Nanobody substitutions against a bacteriophage minor capsid protein

A leucine near the end of a helix is the most distinctive residue of this site, a hydrophobic spot flanked by alanines and lying beside an aspartate-rich stretch. It belongs to a bacteriophage minor capsid protein from Coriobacteriia, possibly just one domain of it. Every structure and binding outcome here was computed, and none was measured.

Target: MAPDVMEAAKAAIEALGYGPVLLTRLAASRGHDDAVVLRPMPTADAVRHMDGTRRVGYVLQVIVKDTSEAKAMGDAYDLADALDGADLSSPTGSYGFTSAALYTEPQEITPPEGGPYLWEFRIKATITIEKG

Starting nanobody: QVQLVESGGGLVQPGGSLRLSCVDSRSTLRILAGNWYRQAPGKERELVAALLLRDRTEYADSVKGRFTISRDNAKNTVYLQMRDLKPEDTAVYYCNLVNNFRLRPTPWGQGTQVTVSS

Backbone model:
Amino acid sequence: MAPDVMEAAKAAIEALGYGPVLLTRLAASRGHDDAVVLRPMPTADAVRHMDGTRRVGYVLQVIVKDTSEAKAMGDAYDLADALDGADLSSPTGSYGFTSAALYTEPQEITPPEGGPYLWEFRIKATITIEKG
Amino acid sequence: QVQLVESGGGLVQPGGSLRLSCVDSRSTLRILAGNWYRQAPGKERELVAALLLRDRTEYADSVKGRFTISRDNAKNTVYLQMRDLKPEDTAVYYCNLVNNFRLRPTPWGQGTQVTVSS
């Protein structure tokens, strides 16, 4: 059973009025010039306990797409600030939640030719996954 | 525990005004977004107004130009200023808030009744 951290983050971002929030790969989002794309990144700080429980830094990338450079950048900074320290507890109980923190500051990604502006940042959610 | 309080409802004549208030009295967390909904007897709850990040606002077509959503950051309160009220605005009004920690709407409160009749 995969931890649903991405779904928790999607719900949080949409509650703040941003979206659509897409869980697809960035390339598959080409039909949405104004959107937020969420991607899982390699985990950080993994620790395995004797009972098979794992504590991991679940890292997610938040990519803001917008046809306006100022809006893409501004939304990325606003979302980074809002998600830093936020409660990203699992909506289904698939993991134990400890904390969420800004992992990397917002920065621009080189956009594809003719594509929208892209700004990204990363959040690390410290979670506990129980052995199934 | 979250305790959301809606207030400011009452009985008014058509064309009148009311200002509703929405506050989470047990929280000192910063409000990032706020929503007002309403529910008339026998109908589903509908979104009336939303205040989102960067003070972006959205309104139901039926209230555009008559209702204004706003906030007072010092009081962590979201308001719904209703003007030119009509009998079809009669409903129980509910709010929810999104703060800078949970990033989820607060549970529904008991709401505040607005009645518009001559």

Numbering is sequential along each chain, with no antibody scheme applied. Each candidate was made from the running best, initially the starting nanobody, and compared with it.

The first candidate was Arg104Lys in CDR3, where the arginine hydrogen-bonded to the backbone of target Ser89. Predicted affinity stayed about level, and the substitution was not kept. The lysine could not be placed reliably, but retaining the positive charge may have been enough.

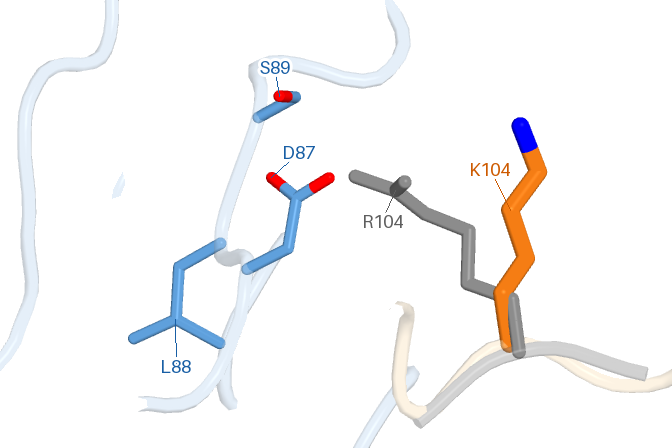
Arg104Lys near target Asp87, Leu88 and Ser89, with the old side chain gray, the new one orange and target residues blue. Only one of the repeated predictions is pictured each time, with dashes for its possible hydrogen bonds; some don't hold up in repeat predictions, and the text doesn't count them.

Arg104Tyr put an aromatic ring in place of that same Ser89 partner. This candidate came out behind in the prediction and was dropped. Its geometry was uncertain, though losing a positive charge near an acidic surface could have been the cost.

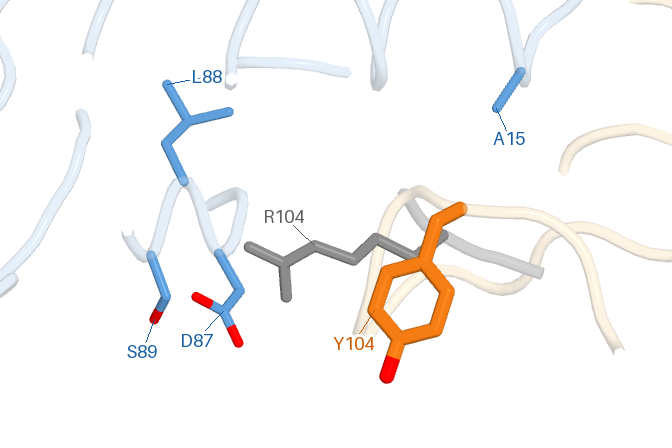
Arg104Tyr with target Ala15, Asp87, Leu88 and Ser89.

In CDR1, Arg30Lys changed a residue that only grazed target Asp81. By the model, binding was about as likely as before, so arginine stayed. No dependable pose emerged, but a conservative swap at the periphery would be expected to matter little.

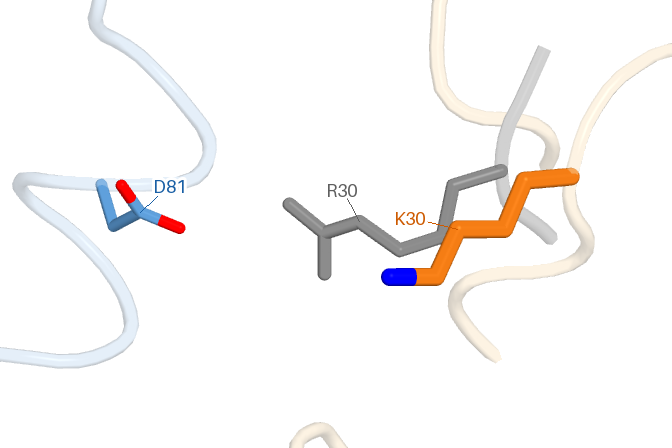
Arg30Lys beside target Asp81.

Leu103Phe enlarged a CDR3 side chain nestled among target Ala12, Leu16, Leu83 and Ala86. The modelled interface deteriorated, and leucine was retained. The ring's position was unresolved; this hydrophobic hollow probably accommodates a branched aliphatic group better than a wide, rigid one.

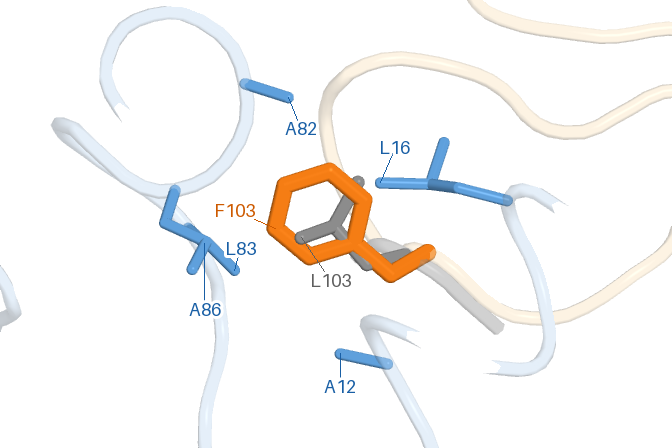
Leu103Phe among target Ala12, Leu16, Ala82, Leu83 and Ala86.

Next came Arg54Tyr/Asn100Trp. Arg54 in CDR2 formed salt bridges with target Asp75 and Asp78, lay against Gly74 and Asp78, and hydrogen-bonded to the Gly74 backbone, while Asn100 in CDR3 brushed target Ala82. Predicted affinity fell, and the pair was discarded. With no trustworthy structure, either lost charge pairing or added bulk could have been responsible.

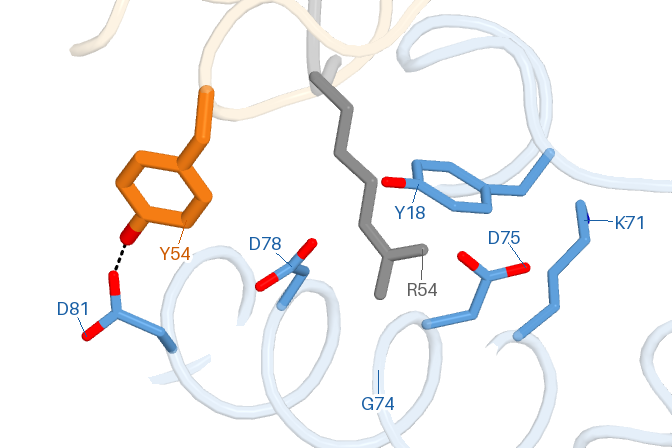
Arg54Tyr with target Tyr18, Lys71, Gly74, Asp75, Asp78 and Asp81.

Arg104Ser returned to the arginine that bonded to target Ser89, this time with a small polar side chain. The model judged it less likely to bind, and it was set aside without a clear pose. Large and small neutral replacements had both lost ground where lysine had not, suggesting that charge mattered here.

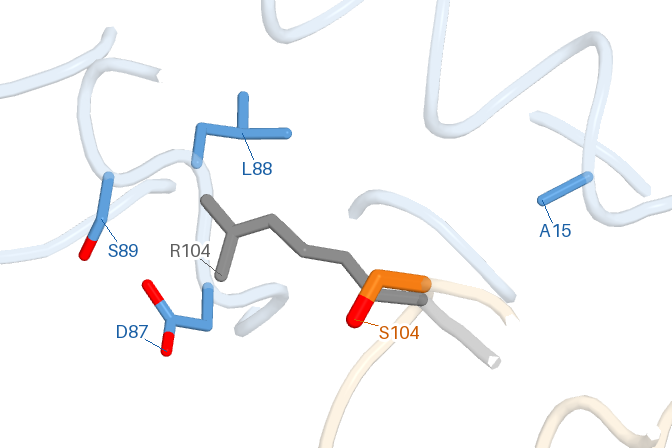
Arg104Ser with target Ala15, Asp87, Leu88 and Ser89.

Arg56Gly removed a CDR2 side chain that made only glancing contact with target Gly17. It fell behind in the prediction and went no further. The complex was poorly defined, and so faint a contact hardly explains the loss; reduced charge or a looser loop might.

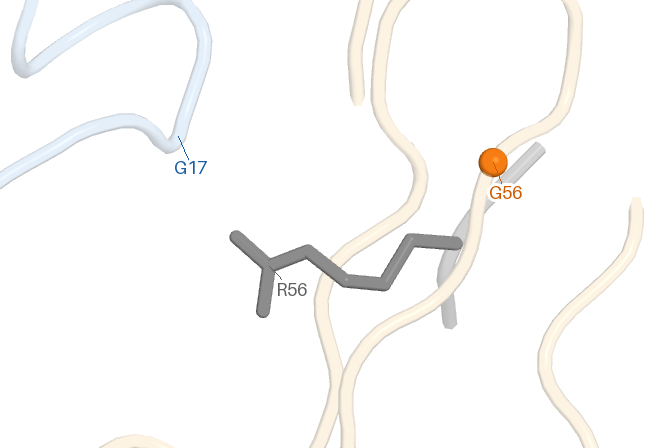
Arg56Gly beside target Gly17.

Arg56Asn gave that same neighbor of target Gly17 a neutral amide. Predicted affinity dropped, so Arg56 remained. Again the placement was uncertain, but asparagine lacks glycine's flexibility, making lost charge or reach the more plausible shared cause.

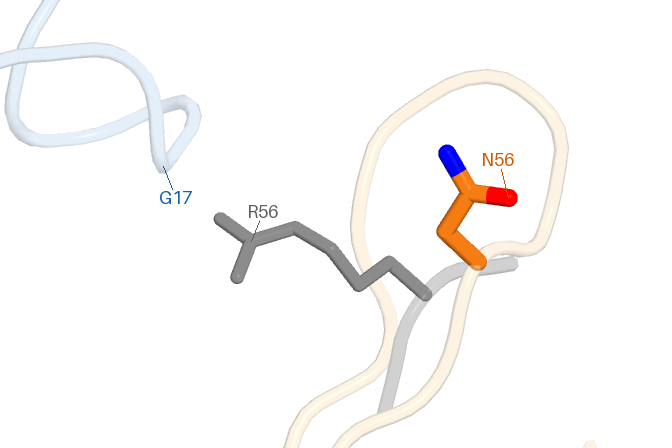
Arg56Asn beside target Gly17.

Asn99Phe altered a CDR3 residue with no lasting contact to the target. The modelled interface improved, and this became the running best. Phenylalanine made no persistent contact either, so the contacts leave the gain unexplained. It may have helped support the loop's shape.

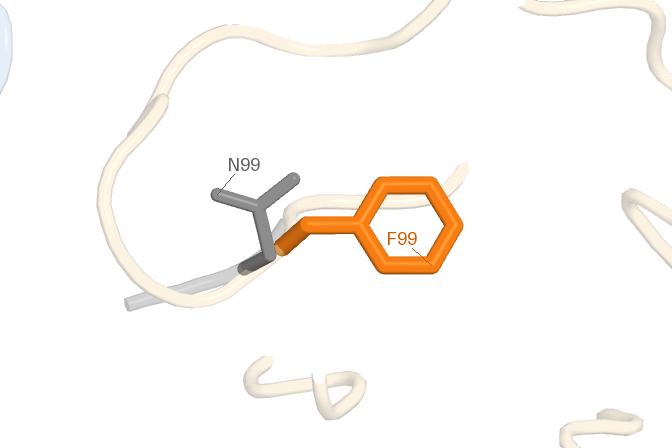
Asn99Phe, with no target residue close enough to draw.

Leu53Lys introduced a charge in CDR2, where leucine had rested on target Leu16 and Tyr18. The candidate was far less likely to bind, by the model, and was rejected. No convincing pose was found. Burying an ammonium group against hydrophobic side chains is probably costly, even with aspartates nearby.

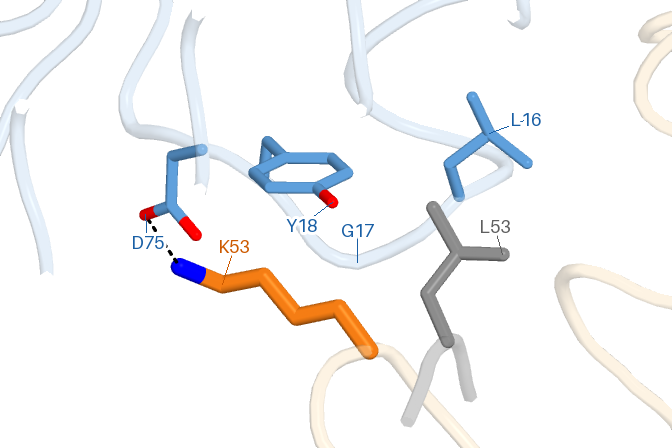
Leu53Lys with target Leu16, Gly17, Tyr18 and Asp75.

In Asn100Arg/Arg104Lys, the asparagine had no regular target partner at this stage, and the arginine still bonded to the backbone of target Ser89. Predicted affinity rose, and both substitutions joined Phe99 in the running best. Arg100 lay against target Asp81, forming a salt bridge and a hydrogen bond to its backbone, while Lys104 held no stable contact. Elsewhere, binder Arg54 gained packing on target Gly74, binder Arg56 approached the like-charged target Lys71, and binder Phe101 lost its packing on target Asp87. Arg104Lys alone had been neutral in the starting design, which points toward Arg100, although that substitution was never tried by itself.

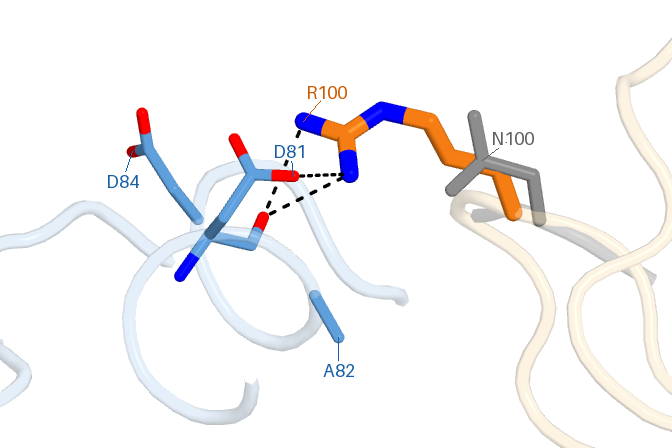
Asn100Arg with target Asp81, Ala82 and Asp84.

Leu53Phe/Arg100Lys changed the leucine, now sitting on target Tyr18 and Asp78, along with the arginine paired to target Asp81. The prediction put this candidate behind, and neither change was adopted. Phe53 spread across target Leu16, Tyr18, Asp78 and Ala82 and made a backbone hydrogen bond with Leu16. Lys100 kept the bond to the Asp81 backbone but lost the salt bridge and packing, and binder Arg54 came off target Gly74. Those losses may have outweighed the ring's broader contact, but the two substitutions could not be separated.

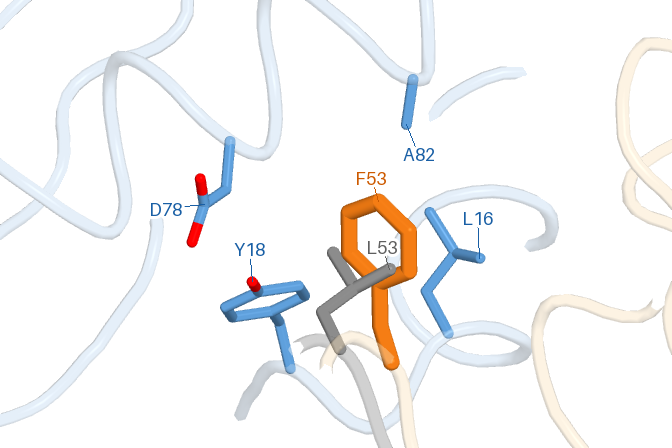
Leu53Phe with target Leu16, Tyr18, Asp78 and Ala82.

Arg30Pro replaced a CDR1 arginine that by now had no consistent target contact. Predicted affinity was essentially unchanged, and the running best stood. Proline likewise stayed clear of the target, although binder Arg56 picked up a salt bridge with target Asp75. As with lysine earlier, position 30 seemed to contribute little.

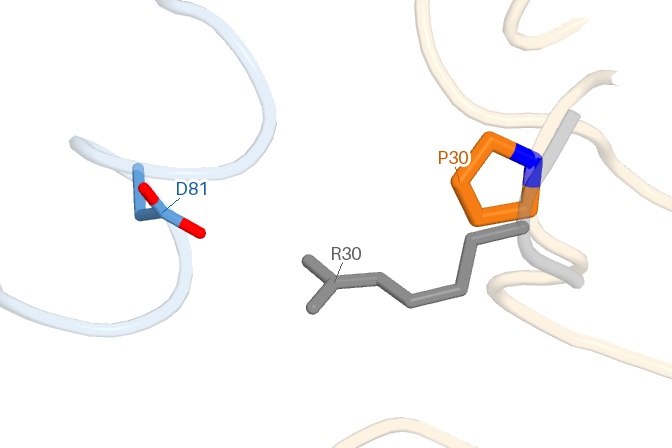
Arg30Pro near target Asp81.

Val98Phe added bulk to a CDR3 residue lying against target Ala15. The modelled interface deteriorated sharply, so valine stayed. The structure was too uncertain to read, but a ring probably could not fit where valine already met the helix.

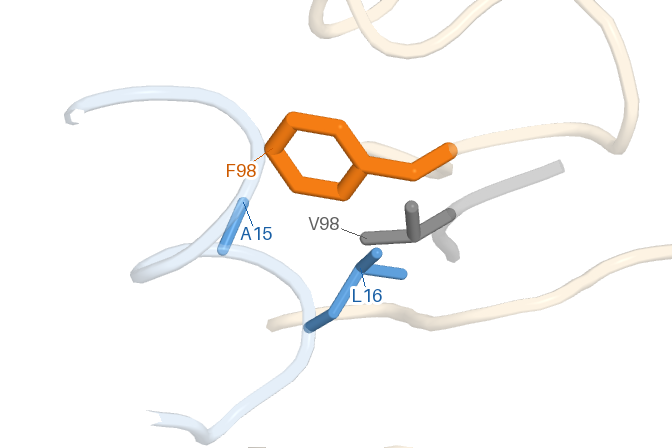
Val98Phe with target Ala15 and Leu16.

Ala33Val enlarged a CDR1 residue that just reached target Ala15. This one came out ahead in the prediction and became the running best. Valine settled against target Leu16, and its extra methyl groups likely filled spare room on the hydrophobic patch.

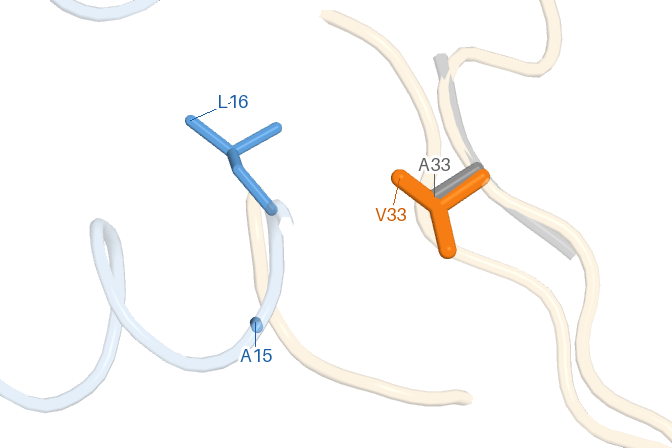
Ala33Val with target Ala15 and Leu16.

Arg54Gln neutralized the residue that bridged target Asp75 and Asp78 and leaned on the latter. The model rated it about equally likely to bind, and it was not carried forward. Glutamine kept the packing on Asp78 and hydrogen-bonded to it, while binder Arg56 gained a hydrogen bond to target Tyr18. These polar contacts may have made up for the lost salt bridges.

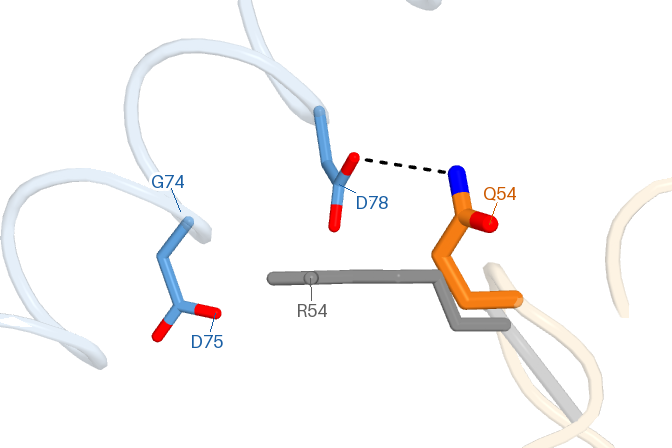
Arg54Gln with target Gly74, Asp75 and Asp78.

Arg102Ile changed a CDR3 arginine that had originally formed a salt bridge with target Asp87 but now only skimmed it. Predicted affinity held roughly steady, and arginine was left in place. Isoleucine found no lasting partner, so there was apparently little to lose or gain.

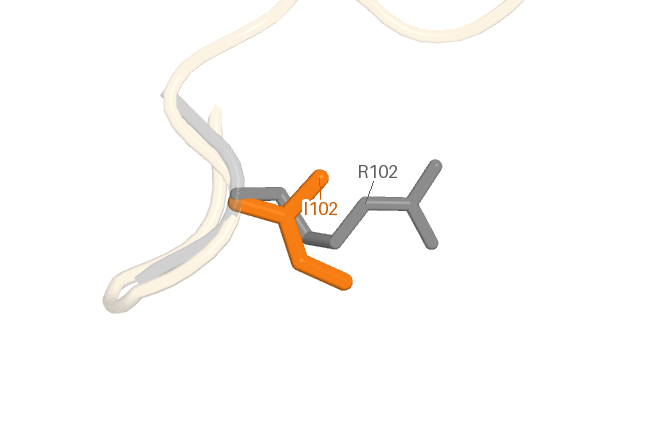
Arg102Ile, with no target residue near enough to draw.

The best design overall carried Ala33Val/Asn99Phe/Asn100Arg/Arg104Lys. It came out far ahead of the starting nanobody in the prediction, and its interface was modelled with confidence.

Final nanobody: QVQLVESGGGLVQPGGSLRLSCVDSRSTLRILVGNWYRQAPGKERELVAALLLRDRTEYADSVKGRFTISRDNAKNTVYLQMRDLKPEDTAVYYCNLVFRFRLKPTPWGQGTQVTVSS

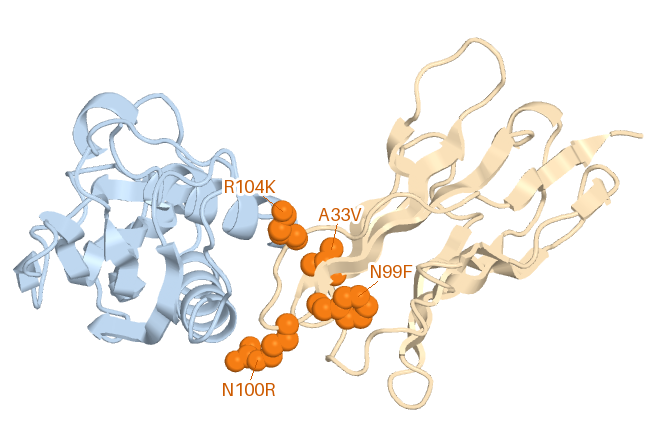
The final complex, with the target pale blue, the binder pale orange and side chains that differ from the start as orange spheres.

For this target, the predictions favor a closely fitted aliphatic core. Binder Leu32 and Val33 covered target Leu16, binder Val98 and Pro105 met target Ala15, and binder Leu103 filled the hollow of target Ala12, Leu16, Leu83 and Ala86. Binder Leu53 lay on target Tyr18 and Asp78. At the edge, binder Phe101 rested on target Gly85 and shared a backbone hydrogen bond with target Asp87.

Around that core, the predictions favor long, positive or hydrogen-bonding side chains facing the aspartates. Binder Arg100 paired with target Asp81, and binder Arg54 and Arg56 with target Asp75 and Asp78, despite Arg56 lying near target Lys71. Glutamine served about as well at binder position 54. Phe99 and a positive residue at 104 were also preferred without steady contacts in the final design, whereas positions 30 and 102 tolerated the changes tried. The things to avoid, by the model, are phenylalanine at binder positions 98 and 103, lysine at 53, and neutral replacements like those tried at 56 and 104.